The starting design is a helical minibinder of 92 residues, modelled against a LuxR C-terminal-related transcriptional regulator from Streptomyces.

Target: MELSILLLLFQGLGEAAIGRQLGLGHRTVQRRMRNLMIRWRVTGRVALGARAQELGLLAEDAPSGVPAGRPPPEGRPGGASGVSG

Starting design: SLLSKKEIKYARRLVREYSKEDPKSALKEMKFLKKFLKEGKLRKKLAIILLVQMMVPAVRKKIKEYVKNMSKEELIEFIEVMIEEYEKLVSQ

This is the structural model for those sequences.
Amino acid sequence: MELSILLLLFQGLGEAAIGRQLGLGHRTVQRRMRNLMIRWRVTGRVALGARAQELGLLAEDAPSGVPAGRPPPEGRPGGASGVSG
Amino acid sequence: SLLSKKEIKYARRLVREYSKEDPKSALKEMKFLKKFLKEGKLRKKLAIILLVQMMVPAVRKKIKEYVKNMSKEELIEFIEVMIEEYEKLVSQ
Repeated sequence: MELSILLLLFQGLGEAAIGRQLGLGHRTVQRRMRNLMIRWRVTGRVALGARAQELGLLAEDAPSGVPAGRPPPEGRPGGASGVSG
Repeated sequence: SLLSKKEIKYARRLVREYSKEDPKSALKEMKFLKKFLKEGKLRKKLAIILLVQMMVPAVRKKIKEYVKNMSKEELIEFIEVMIEEYEKLVSQ
């Protein structure tokens, strides 16, 4: 789910368009992006994009509007440490 | 400078008229964009996508077409002009 949101975001879709394409409410898309930023310990979309590229999740041949269909790894163990806040 | 005067004026116009986010948040993001692009941590195509998302939806396609043929070095200079303009807004 989050990978699909990332792929569409980095194809240039706004959050509302992502929601329409994935069948999610606009607020749900925002919440999932924020949770991913927390999980990956990044702030903002630029750092999120850089982390996704580092992890190999943004292949150059990713299809337009079609999710990759593969969940991202949970990130590095340190990035998913469970520290809230 | 690698940029024409028209390109410099366009970069400033994007910041003053078409920026979606508040200037402080936008400045922070633009600095990361420049840094990661220079360091090779963002591909040029991805950096363009992130850049256009900082602008209001109505102009995103036009901006993408405008910058898509810039070299990495030209795009970095375009971003630097935008950073300077955001800094002016933050200091007001």

The binder's second helix gathers around target V46, its third helix lies against target F10, and the loop between them hydrogen-bonds to target Q53. Every structure and every change in binding described here is computed, not measured. Each step makes one or more replacements in the running best, which at first is the starting design.

## Step 1: positions 29, 33 and 49

Binder E29 hydrogen-bonds to the backbone of target R45 and V46, L33 touches target V46, and I49 meets target F10 and Q11. Does E29->Y/L33->H/I49->L improve binding?

No, the prediction is a large regression, with no reliable pose. Losing the glutamate's hydrogen bonds while crowding target V46 with rings may be responsible, but the replacements cannot be judged separately.

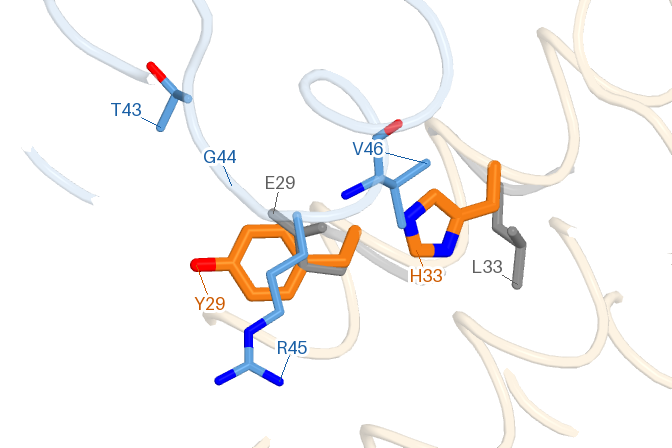
E29->Y/L33->H laid onto the earlier pose near target G44, R45 and V46, with old side chains gray, new ones orange and target residues blue. Dashes in these pictures mark polar contacts in a single prediction; only those that persist from model to model count as bonds in the text.

## Step 2: positions 46 and 50

In the third helix, binder L46 rests against target F10, G49 and L58, and binder L50 against target F10, R45 and V46. Would L46->Y/L50->I make a stronger or weaker binder?

Stronger, by prediction, and this becomes the running best. Binder Y46 still touches target F10 and L58 and adds a hydrogen bond to the L58 backbone, while binder I50 covers target F10 and V46. Tyrosine's pairing of a greasy ring with a hydroxyl plausibly helps, though isoleucine may share the credit.

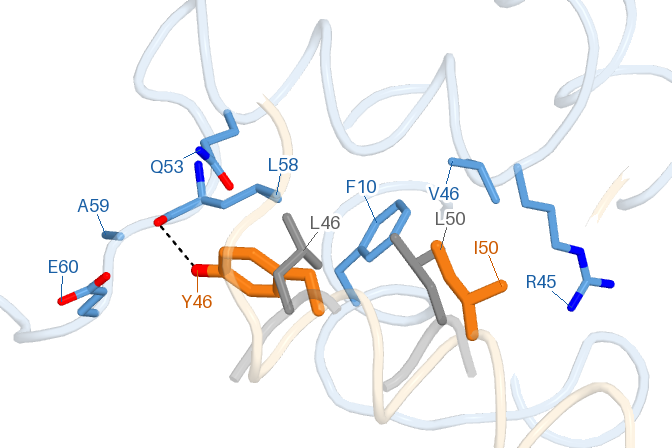
L46->Y/L50->I beside target F10, V46 and L58.

## Step 3: positions 43, 46 and 60

Binder R43 now forms a salt bridge with target E60, Y46 bonds to the backbone of target L58, and binder R60 has no lasting contact. Does R43->L/Y46->F/R60->S damage binding?

It does; predicted binding suffers badly. Binder L43 keeps its backbone bond to target Q53, and F46 still touches target F10 and L58, but the salt bridge and the tyrosine's hydrogen bond vanish. Nonpolar contact alone seems insufficient here, though either loss could dominate.

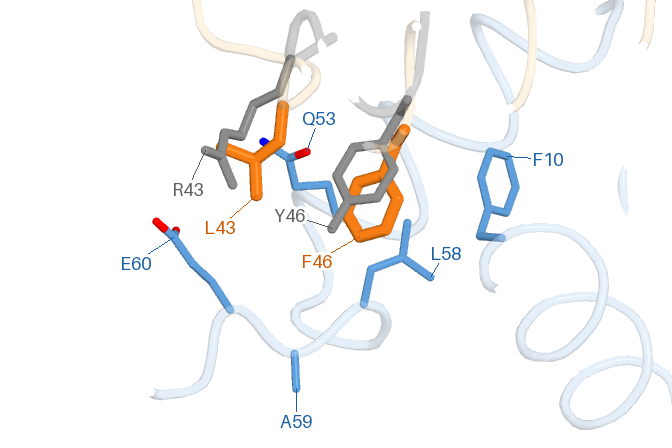
R43->L/Y46->F near target F10, Q53, L58 and E60.

## Step 4: positions 33 and 50

Binder L33 and I50 both touch target V46, and I50 also reaches target F10. Would L33->K/I50->L bind better or worse than the running best?

Far worse in the model, which cannot place the binder with confidence. Leucine at 50 merely restores the starting residue, so suspicion falls on the lysine, which brings a charge to a hydrophobic contact.

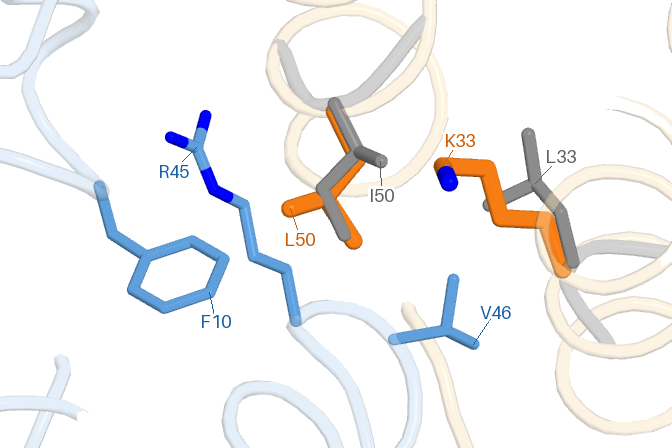
L33->K/I50->L laid onto the earlier pose beside target F10, R45 and V46.

## Step 5: positions 29 and 43

Binder E29 touches target G44 and bonds to the backbone of target R45, while binder R43 engages target Q53 and E60. How does E29->R/R43->K change affinity?

It is predicted to fall sharply, and no dependable pose emerges. Lysine conserves the charge at 43, whereas arginine reverses it at 29 and cannot accept a backbone hydrogen bond as glutamate does. That makes 29 the likelier cause, without clearing 43.

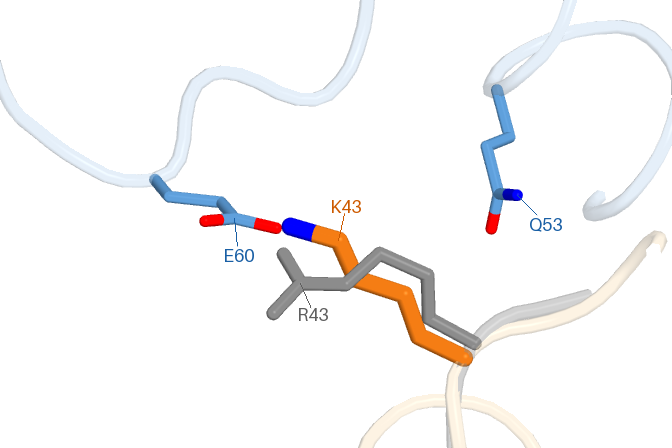
R43->K laid onto the earlier pose near target Q53 and E60.

## Step 6: position 32

Binder F32, in the second helix, leans on target V46. In the computational model, does F32->L tighten or loosen the complex?

It tightens the modelled complex and is carried forward. Binder L32 touches both target V46 and A47, while binder F36 gives up its contact with A47. The smaller, more flexible leucine probably fits these short side chains better than a rigid ring.

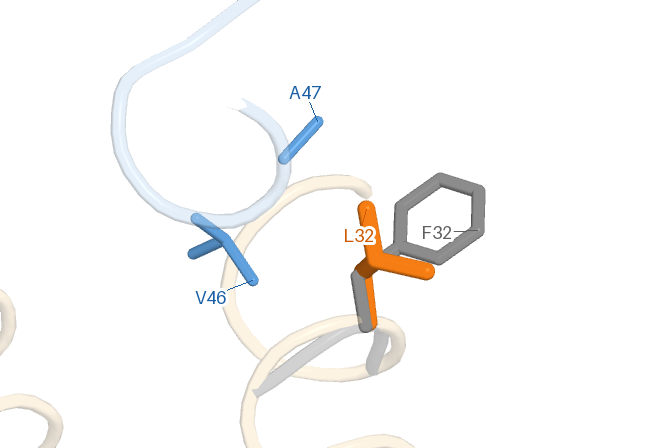
F32->L at target V46 and A47, with the old binder laid onto the new pose.

## Step 7: position 7

Binder E7 sits in the first helix and makes no steady contact with the target. Is E7->D an improvement?

No; predicted binding is neither better nor worse, and E7 stays. Aspartate keeps the charge and is likewise out of contact, so little changes at the interface.

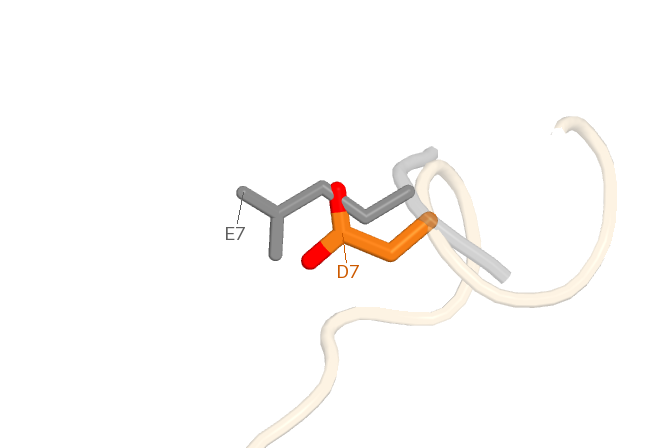
E7->D, with no target residue close enough to draw.

## Step 8: positions 29 and 33

Binder E29 lies against target G44, and binder L33 against target V46. Would you call E29->M/L33->F a stronger or weaker binder?

Much weaker, according to the prediction, with no trustworthy pose. Both new residues are hydrophobic, so greasiness is apparently not enough. Methionine lacks the carboxylate suited to the target backbone, and phenylalanine may be too bulky.

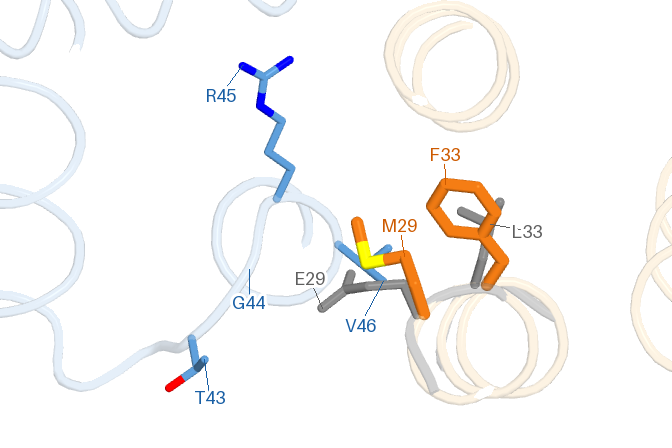
E29->M/L33->F laid onto the earlier pose near target G44, R45 and V46.

## Step 9: positions 41 and 42

In the binder's loop, the K41 backbone bonds to target Q53, and L42 covers target G49. Does K41->Y/L42->N harm binding?

It does; computed binding deteriorates greatly and the pose becomes uncertain. A backbone bond can in principle survive a new side chain, so losing leucine's snug cover over the glycine is the more natural explanation, though the loop could also change shape.

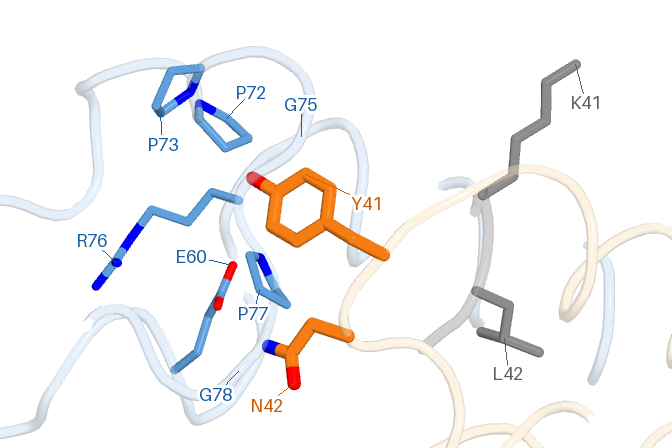
K41->Y/L42->N laid onto the earlier pose, with target E60 and residues from P72 to G78 drawn.

## Step 10: positions 41, 42 and 50

Binder K41 and L42 again meet target Q53 and G49, while binder I50 touches target F10, R45 and V46. Would K41->E/L42->V/I50->T do better or worse than the running best?

Far worse, the model predicts, again without settling on a pose. The variant reverses a loop charge, shortens the leucine and puts a hydroxyl among hydrophobic contacts. Any of these might contribute.

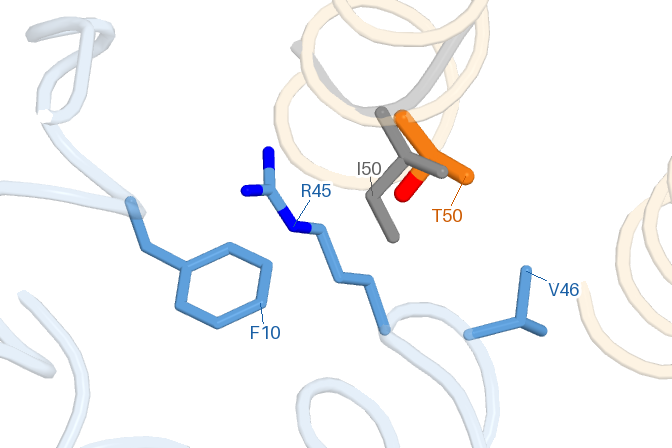
I50->T laid onto the earlier pose beside target F10, R45 and V46.

## Step 11: positions 29 and 33

Binder E29 still contacts target G44, and L33 target V46. What does E29->G/L33->M do to affinity?

Expected affinity drops steeply, and no convincing pose is found. Methionine is a mild substitute for leucine, but glycine removes a whole side chain and tends to destabilize helices. Position 29 again looks important, although it has not been changed alone.

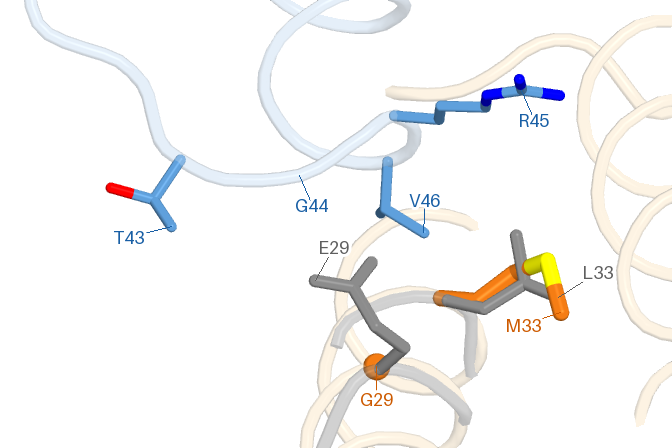
E29->G/L33->M laid onto the earlier pose near target G44, R45 and V46.

## Step 12: position 49

Binder I49, in the third helix, touches target F10, Q11 and G12. Does I49->V tighten or loosen the modelled complex?

Neither; it is essentially unchanged, and I49 stays. Valine loses touch with target Q11 but keeps F10 and G12, suggesting that the Q11 contact adds little.

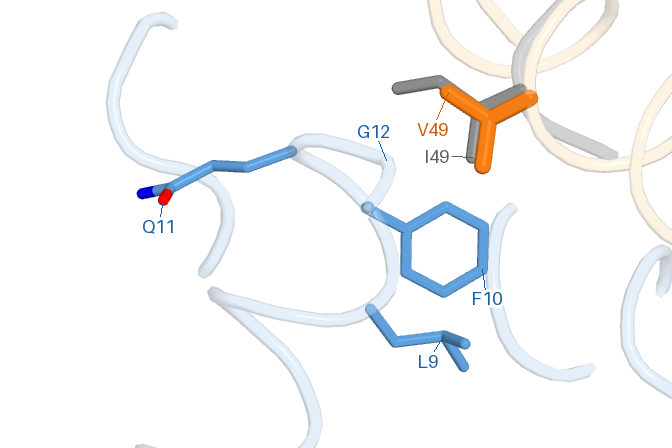
I49->V beside target F10, Q11 and G12.

## Step 13: position 45

Binder K45, early in the third helix, only grazes target E60. Does K45->D represent an improvement?

No, it is a predicted regression, and K45 stays. Aspartate makes no steady contact with the target. Its negative charge is probably unwelcome near the acidic target E60 and D61.

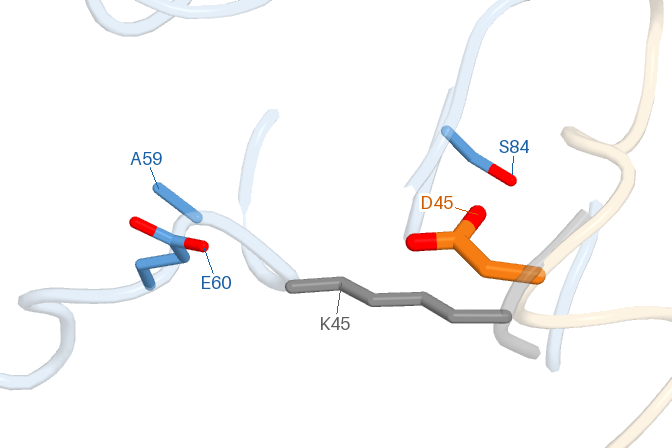
K45->D near target A59, E60 and S84.

## Step 14: position 25

Binder S25 lies in the second helix without a lasting target contact. Would S25->E give a stronger or weaker binder?

Neither; the prediction is comparable to before, and S25 stays. The glutamate also remains clear of the target. Nearby, binder E29 picks up a contact with target V46, to no evident benefit.

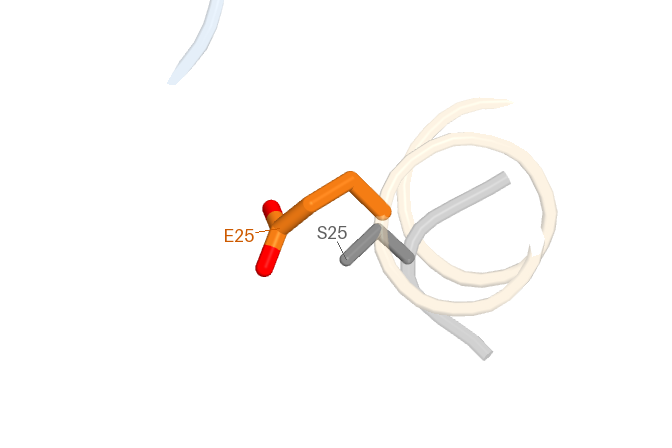
S25->E, with no target residue near enough to show.

## Step 15: positions 7, 45 and 68

Binder E7 and K68 have no steady contacts, and binder K45 just brushes target E60. Does E7->S/K45->I/K68->E damage binding?

It doesn't; predicted binding improves, giving a new running best. Binder I45 lies against target D61, A62 and P63, and binder R43 gains hydrogen bonds to the backbone of target L58 and A59. Since S7 and E68 remain out of contact, isoleucine's nonpolar support for this target loop is the likeliest cause, though it is not tested alone.

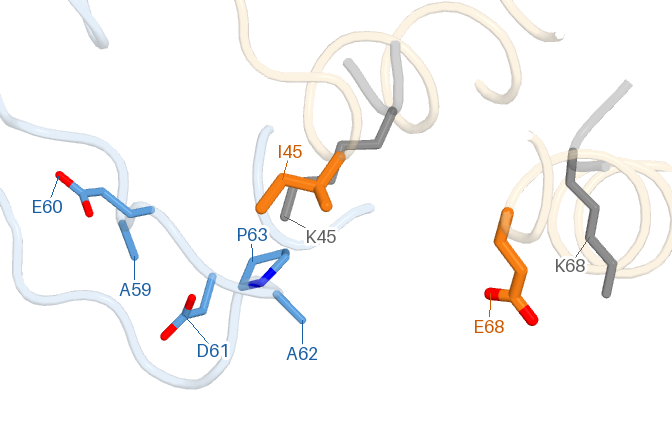
K45->I/K68->E, with target E60, D61, A62 and P63 drawn.

## Step 16: position 50

Binder I50 rests on target F10 and V46. Would I50->T bind better or worse than the running best?

Neither; the model rates it about the same, and I50 stays. Threonine, branched like isoleucine, keeps these contacts and touches target R45, while binder E29 loses its bond to the target V46 backbone and binder Y46 its contact with target P63. This tolerance suggests that the loop replacements drove the loss in step 10, although the background differs.

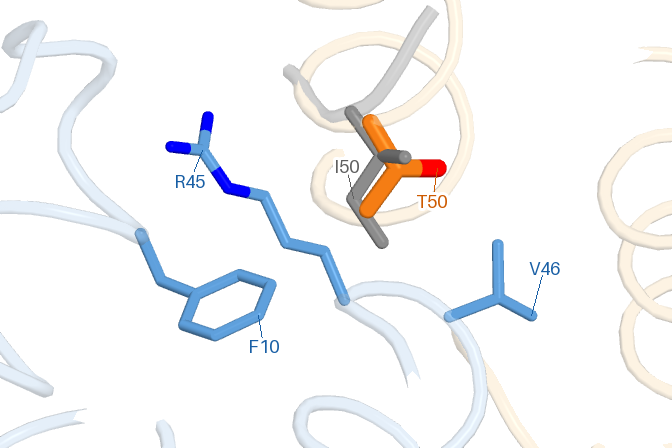
I50->T beside target F10, R45 and V46.

## What the target wants

The best design overall comes from step 15 and carries E7->S/F32->L/K45->I/L46->Y/L50->I/K68->E. It is predicted to bind far better than the start, with a confidently modelled interface.

Final design: SLLSKKSIKYARRLVREYSKEDPKSALKEMKLLKKFLKEGKLRKIYAIIILVQMMVPAVRKKIKEYVENMSKEELIEFIEVMIEEYEKLVSQ

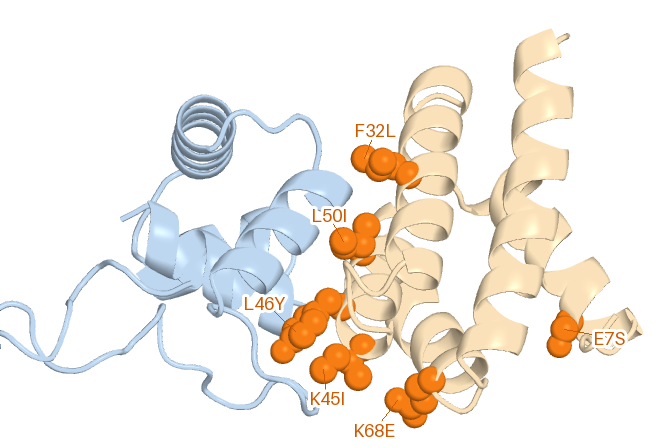
The final complex, with the target pale blue, the binder pale orange and side chains that differ from the start as orange spheres.

The predictions favor a close hydrophobic fit around target V46, supplied by binder L32, L33 and F36, with leucine preferred to phenylalanine at 32. Beside them, binder E29 offers a carboxylate to the target backbone. Target F10 is covered by binder Y46, I49 and I50, with valine tolerated at 49 and threonine at 50.

Along target L58 to P63, the predictions favor combining packing with polar bonds. Binder Y46 hydrogen-bonds to the backbone, at target A59 in the final model, binder R43 reaches target L58, A59 and E60, and nonpolar binder I45 supports the rest of the loop. The binder's own loop holds target Q53 through its backbone and covers target G49 with L42.

The changes to avoid are an acidic residue at binder 45 and losing the polar groups at 43 and 46 together. Binder E29, L33, K41 and L42 are best left alone: every variant altering them fares far worse in the model, though always with several replacements at once. Single replacements away from the interface, at binder 7 and 25, make little predicted difference.